The starting design is an antibody Fv with no well-defined position on its target, a flavodoxin domain-containing protein from Bacillota. All structures and binding changes here are computed, and none has been checked by measurement.

The target, possibly one domain of the full protein: MNNVKIVYATKTKHSKKIAMALAQALNVQAADIASKPNIGTADLLFIASGIYGGTSLPSLLEFAESLDRENIQKVVFLTSSVKKTQGQDAVRKILEEKGIPVVDEIHCQGSFLFMKFGHPNKSDIAEAIESSLKIINR

The starting Fv: VH: QVQLVQSGAEVKKPGASVKVSCKAFGYTDDYDQIHWVRQAPGQGLEWVGWIALDFPVTNYAQKFQGRVTMTRDTSISTAYMELSRLRSDDTAVYYCARLFNPNAPDDIWGQGTMVTVSS VL: DIQMTQSPSSVSASVGDRVTIACRASESVTNILNWYQQRPGKAPQLLIYARSSLASGVPSRFSGSGSGTDFTLTINSLQPEDFATYYCQQSSIFSYTFGGGTKLEIK

Backbone model:
Amino acid sequence: MNNVKIVYATKTKHSKKIAMALAQALNVQAADIASKPNIGTADLLFIASGIYGGTSLPSLLEFAESLDRENIQKVVFLTSSVKKTQGQDAVRKILEEKGIPVVDEIHCQGSFLFMKFGHPNKSDIAEAIESSLKIINR
Amino acid sequence: QVQLVQSGAEVKKPGASVKVSCKAFGYTDDYDQIHWVRQAPGQGLEWVGWIALDFPVTNYAQKFQGRVTMTRDTSISTAYMELSRLRSDDTAVYYCARLFNPNAPDDIWGQGTMVTVSS
Amino acid sequence: DIQMTQSPSSVSASVGDRVTIACRASESVTNILNWYQQRPGKAPQLLIYARSSLASGVPSRFSGSGSGTDFTLTINSLQPEDFATYYCQQSSIFSYTFGGGTKLEIK
């Protein structure tokens, strides 16, 4: 697992924090999807984003539509959400229809509003990083 | 601009511990890491480990596992490195640094802290 | 851990000379390979990052190249300020490793 890329899409900075912490641990760049990055090829692409109003960000859906199976081998979601049952279902569907496997979804509990005060805390972020490192070592 | 300022020189006996501080000024983003790199007199650079400033995440070089503890106090933007069970070959200048990372390409080094371990 | 072996350990050269310093990794370096310059009594300073990119303010007489396990720092037309020790450094997911250093001395 040699070519790891990280992108993030966020309204609240929580997904940027997770993405940047992982990027520093991996010594790779993290790119904001809003800049419309050209990520080229990846053996593993981490996509860090939240669930907002029960859905994925429109910019993340657009980004997923732009990906190509020839360039992106596998995807892992780093999902910031209040509930572990909330996932990037629409993004997953787009990627799977393109033949891009989503091999894991790592949840970091978030406090996007007042429903889960104290999250994501620093321990939540550290656990997400540890889980991501285990996936890279598979 | 980030500047890293370290605590002053230390003289210790074998078997003691030392705790070196590194205060960050002109603070960076929440995800920054502080690395510790040492250099024995007349020798090369040796990576000791890193600590994230804002998260409870550390990564130590295997050689130092079990003897080094890195901590931080985010309220004063200060990282610490404590090395225990000191030996004479731990005599070195200890640097804290922000090393190159693709998301923060400039390096920043503290001035270094001389730690002398002598019987 | 990836071990980094530098050669030569020291070199004597004159102002205006071309000097080449080698760095060999014990296994393929896939993430980051950097070069540092350290002048006597000073902290190290980033010289080249990501194998071949010049750090801010570094003159074009410095260049880096290589891939896999073999990397080279080249200094064209040495200047008096280039007499220092040079370190290669790899960054991986789990470790940071410096080479043993190459001391560049005035002949």

Numbering runs sequentially along each chain rather than following an antibody scheme. Each variant is compared with the reference, the best design up to that point.

## Heavy-chain Q33H and light-chain Y96Q

Q33H puts an imidazole in CDR-H1, while Y96Q trades a CDR-L3 ring for an amide. Neither original residue has contacts we can assign. If both mutations are introduced, binding is predicted to weaken. The variant's placement is also uncertain, so we can neither explain the loss nor divide it between them.

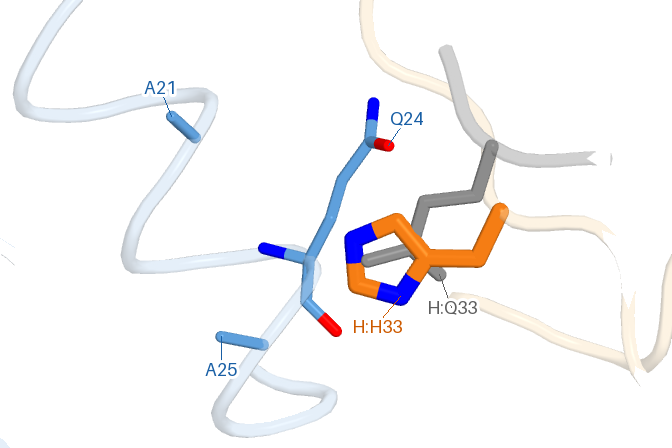
Heavy-chain Q33H, with the old side chain gray, the new one orange, and target A21, Q24 and A25 blue. Here and below, any dashes link polar atoms that lie close in one sampled model; only those that persist from model to model count as bonds in the text.

## Heavy-chain F55T

F55 in CDR-H2, its partners still undefined, becomes a small polar threonine. Where F55T is made, predicted affinity slips. No reliable arrangement emerges, and the loss of hydrophobic surface is only a guess at the cause.

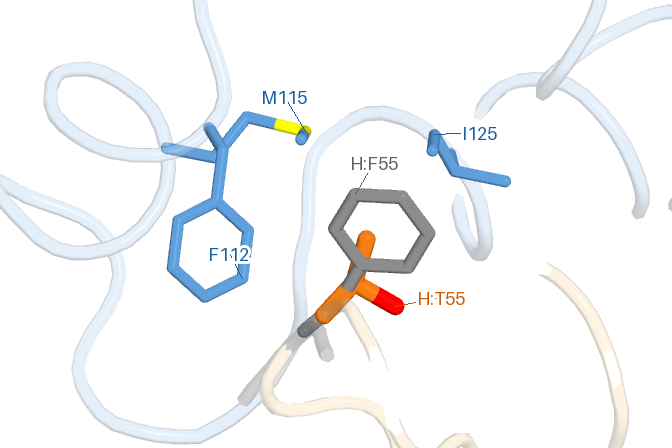
Heavy-chain F55T with target F112, M115 and I125, the old binder overlaid on the new pose.

## Heavy-chain Y31A and light-chain S91Y

Y31A removes a ring from CDR-H1 and S91Y adds one to CDR-L3, again with no trustworthy contacts to start from. With this pair, modelled binding weakens. The Fv remains unsettled, so the structure offers no explanation.

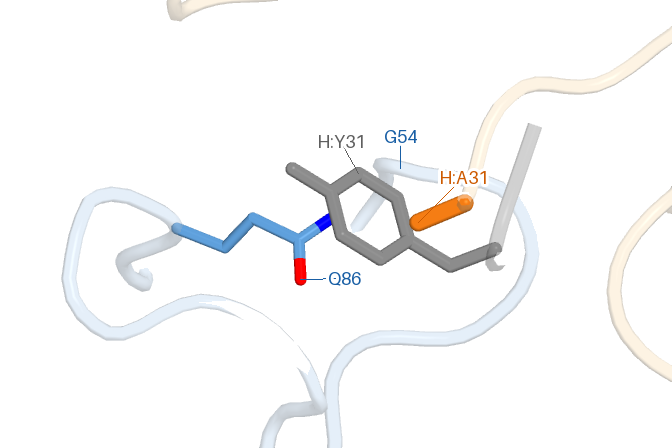
Heavy-chain Y31A with target G54 and Q86, the old binder overlaid on the new pose.

## Heavy-chain P102V

P102 in CDR-H3, which has no assignable partner, becomes valine. Applied to the reference, P102V strongly favors predicted binding, and this variant becomes the new reference.

The Fv now has a definite seat. Heavy-chain V102 makes a backbone hydrogen bond to target N27 and lies against V28 and Q29, in a loop just beyond a helix. Proline restricts the backbone and lacks an amide hydrogen, so its removal plausibly lets CDR-H3 pair with this loop, while valine supplies a compact packing surface.

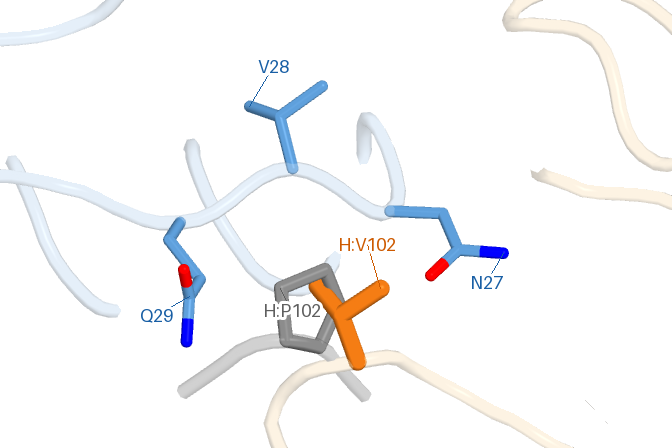
Heavy-chain P102V beside target N27, V28 and Q29.

## Heavy-chain Y31F and N101T

Y31 rests on target M20, A21 and Q24, with a backbone hydrogen bond to Q24. N101 in CDR-H3 hydrogen-bonds to the backbone of target Q24 and touches Q24 and N27. The Y31F/N101T variant's computed grip is far looser than before, and its placement becomes uncertain. Threonine may be too short to preserve the asparagine's bond, but this pair alone cannot assign the blame.

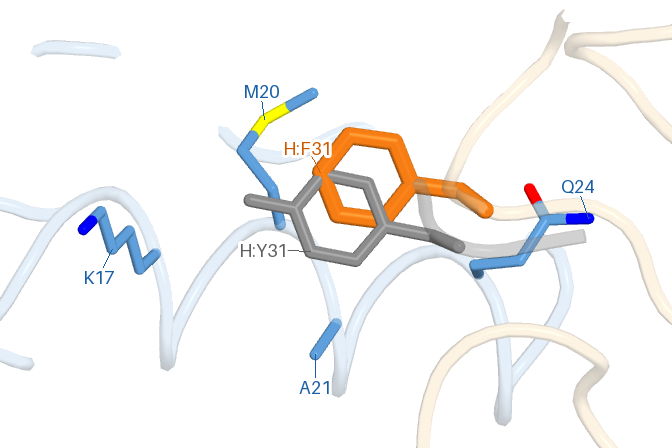
Heavy-chain Y31F near target K17, M20, A21 and Q24.

## Heavy-chain V57N

V57 in CDR-H2 sits against the target's helical residues A126 and I129. The V57N change hurts predicted binding severely, leaving no dependable docking. An amide on this nonpolar patch would probably shed water without gaining hydrogen bonds in return.

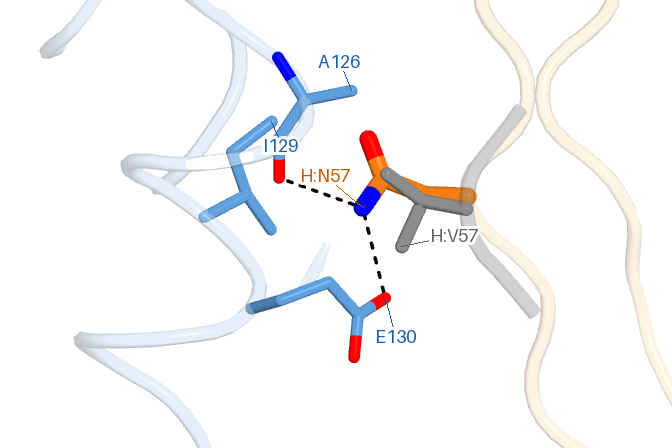
Heavy-chain V57N near target A126, I129 and E130.

## Heavy-chain Y31F

Here the only loss is the hydroxyl of Y31, the residue lying on target M20, A21 and Q24. If Y31F is introduced alone, binding is expected to stay about the same, and the reference keeps tyrosine.

F31 makes no persistent target contact, and the salt bridge from heavy-chain D54 to target K122 disappears, so the contacts do not explain the tolerance. The result does point toward N101T as the costly half of the earlier pair.

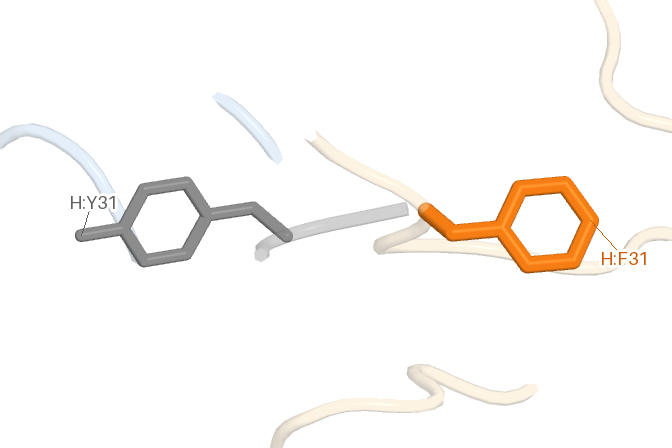
Heavy-chain Y31F, with the old binder overlaid on the new pose and no target residue close enough to draw.

## Heavy-chain F55V and N101R

F55 bridges target A21 and the helical stretch bearing K122, I125 and I129, while N101 holds the backbone of target Q24. Where F55V and N101R are made together, predicted affinity falls steeply. The complex loses its defined geometry. Valine may be too small to span the patch, or arginine too long for its site, or both.

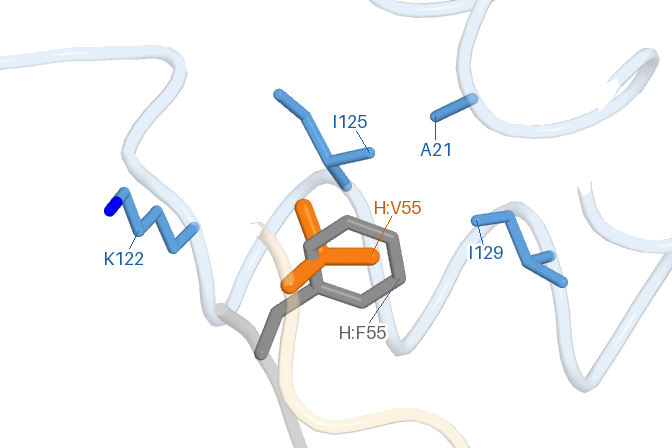
Heavy-chain F55V among target A21, K122, I125 and I129.

## Heavy-chain N101H

This mutation replaces the amide tucked against target Q24 and N27 with an imidazole. With N101H, modelled binding weakens sharply, and no clear placement survives. Histidine can donate a hydrogen bond too, which suggests that size and donor geometry matter here beyond polarity alone.

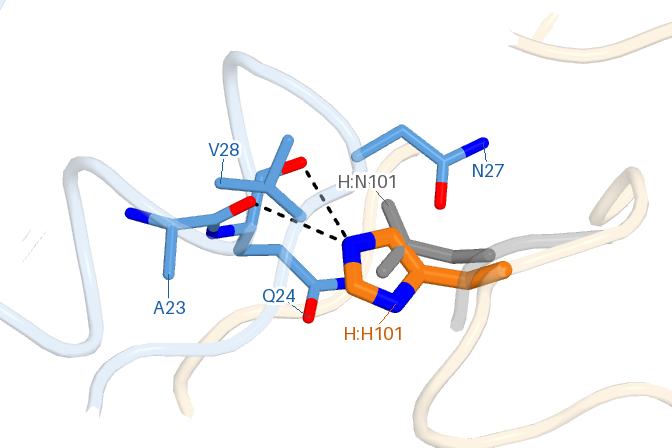
Heavy-chain N101H near target A23, Q24, N27 and V28.

## Heavy-chain N101L

Leucine roughly copies the branched shape of N101, without the amide that bonds to target Q24. Applied to the reference, N101L strongly disfavors predicted binding. The Fv no longer docks convincingly. Because shape changes so little, this is good reason to suspect that the hydrogen bond itself matters.

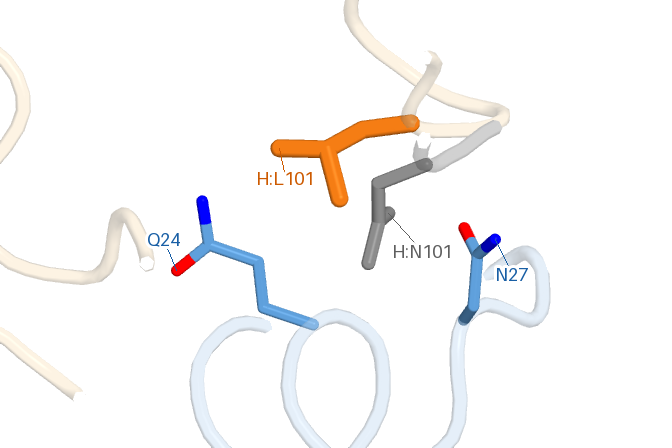
Heavy-chain N101L beside target Q24 and N27.

## Heavy-chain F55K

The ring contacting target A21, K122, I125 and I129 gives way to a flexible, charged lysine. The F55K variant's predicted grip is far looser than before, with no settled interface. Lysine probably covers the isoleucines poorly, and its charge may also be unwelcome beside target K122.

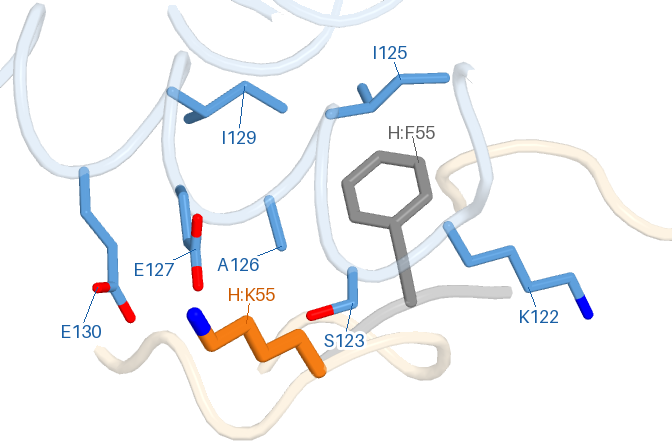
Heavy-chain F55K with target residues including K122, I125, A126, I129 and E130.

## Heavy-chain W50I

W50 in CDR-H2 leans on target A25. The W50I change badly hurts computed binding, and the Fv's position becomes unreliable. Isoleucine is still hydrophobic but may not reach so small a partner. The indole could also support the neighboring binder loops, a role its modest target contact would not reveal.

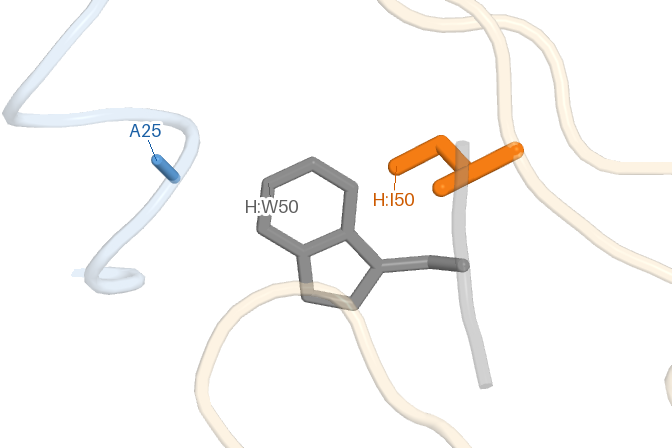
Heavy-chain W50I beside target A25.

## Heavy-chain N101L and V102Q

Together, N101 and V102 engage target Q24 and the N27 to Q29 loop. If N101L and V102Q are introduced, binding is predicted to weaken greatly, and no defined complex remains. N101L does similar damage alone, so we learn little about glutamine at 102.

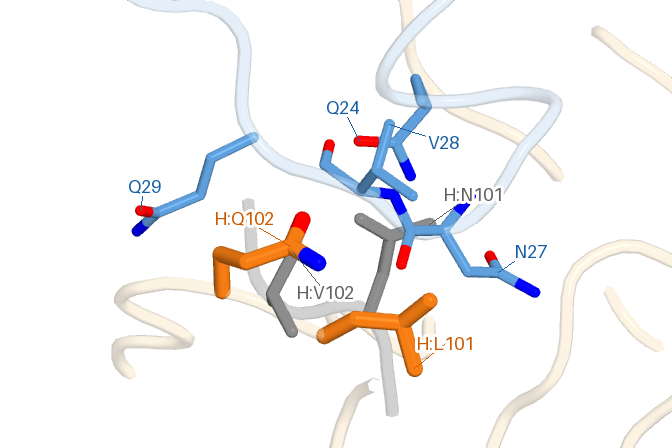
Heavy-chain V102Q and N101L with target Q24, N27, V28 and Q29.

## Light-chain F94T

F94 in CDR-L3 presses against the target's helical residues I136 and N137. Where F94T is made, predicted affinity climbs, and the mutation joins heavy-chain P102V in the reference.

T94 only grazes those same residues, and heavy-chain Y31 loses its contact with target M20. Reduced contact does not itself explain a gain. Perhaps the ring crowds this edge of the interface, and a smaller side chain lets the Fv settle more comfortably.

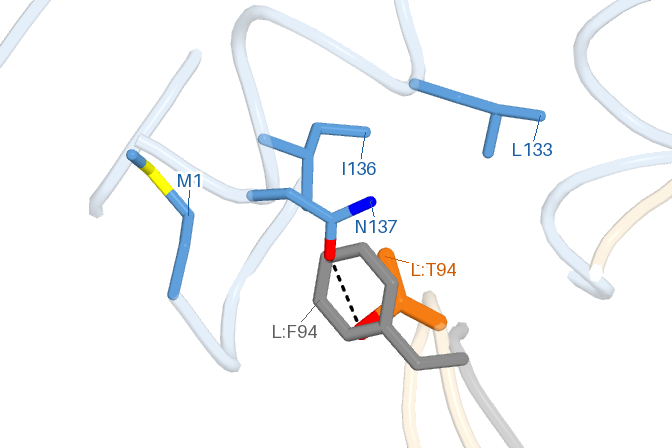
Light-chain F94T near target M1, L133, I136 and N137.

## Heavy-chain N101P

In the updated reference, N101 still bonds to the backbone of target Q24 and touches N27. With N101P, predicted binding weakens drastically and the placement is lost. Proline cannot donate that hydrogen bond and may also distort CDR-H3. Like the other replacements here, it suggests a need for asparagine's particular amide geometry.

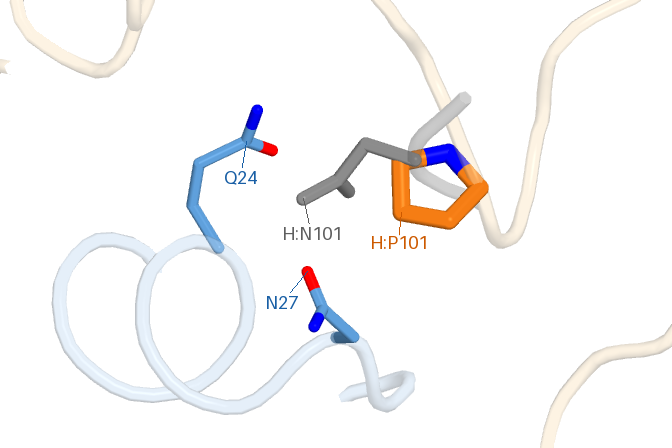
Heavy-chain N101P beside target Q24 and N27.

## Heavy-chain D30E and A52F

D30E lengthens an acidic side chain in CDR-H1, and A52F adds a ring to CDR-H2. Neither original residue touches the target consistently. Applied to the reference, the pair favors predicted binding, and both mutations are kept.

E30 still has no lasting contact, whereas F52 packs against target Q24, A25 and I129. The polar contacts rearrange too. Heavy-chain D32 loses its hydrogen bond to target Q24, and heavy-chain Q33 exchanges a bond to that residue's backbone for packing against it. At target N27, light-chain S91 gains a hydrogen bond as heavy-chain F100 loses a backbone one. The likeliest source of the gain is F52 filling space between the helical patches, although no variant separates it from E30.

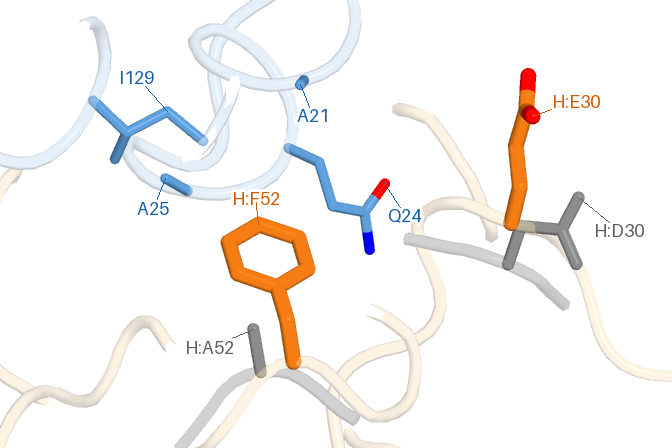
Heavy-chain A52F and D30E with target A21, Q24, A25 and I129.

## The resulting design and the target's preferences

The best design overall combines heavy-chain D30E, A52F and P102V with light-chain F94T. It has a well-defined modelled interface and is predicted to bind far better than the start.

Its sequence: VH: QVQLVQSGAEVKKPGASVKVSCKAFGYTDEYDQIHWVRQAPGQGLEWVGWIFLDFPVTNYAQKFQGRVTMTRDTSISTAYMELSRLRSDDTAVYYCARLFNVNAPDDIWGQGTMVTVSS VL: DIQMTQSPSSVSASVGDRVTIACRASESVTNILNWYQQRPGKAPQLLIYARSSLASGVPSRFSGSGSGTDFTLTINSLQPEDFATYYCQQSSITSYTFGGGTKLEIK

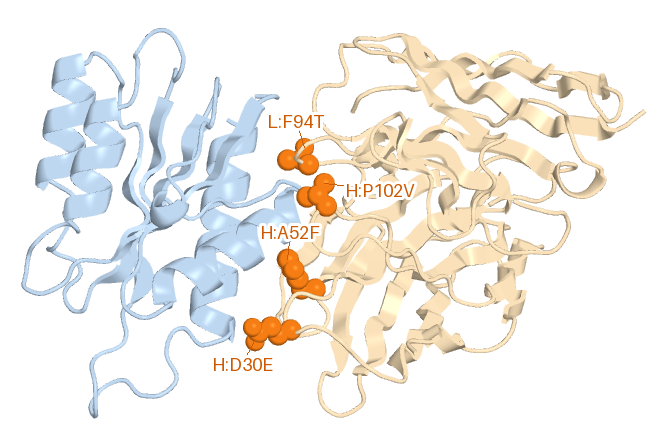
The whole final complex, with the target pale blue, the binder pale orange, and side chains that differ from the start as orange spheres.

The predictions favor a binder that hydrogen-bonds to the target where its helix runs into the N27 to Q29 loop. In the heavy chain, that means asparagine at 101 for target Q24 and N27, valine at 102 along the loop, and N103 bonding to the backbone of target A23 and V28.

Beside this polar anchor, they favor hydrophobic cover over target A21, A25, I125, A126 and I129, supplied by heavy-chain aromatics at 50, 52 and 55 and valine at 57, with Y31 alongside. The case for F52 rests on a paired mutation, and the hydroxyl of Y31 appears dispensable. Light-chain I93 adds packing against target V4, L26 and I136, while its neighbor at 94 does better as threonine than as phenylalanine.

The choices to avoid, by these predictions, are proline at heavy-chain 101 or 102, other substitutes for N101, a smaller residue in place of W50, and polar or charged side chains at heavy-chain 55 and 57.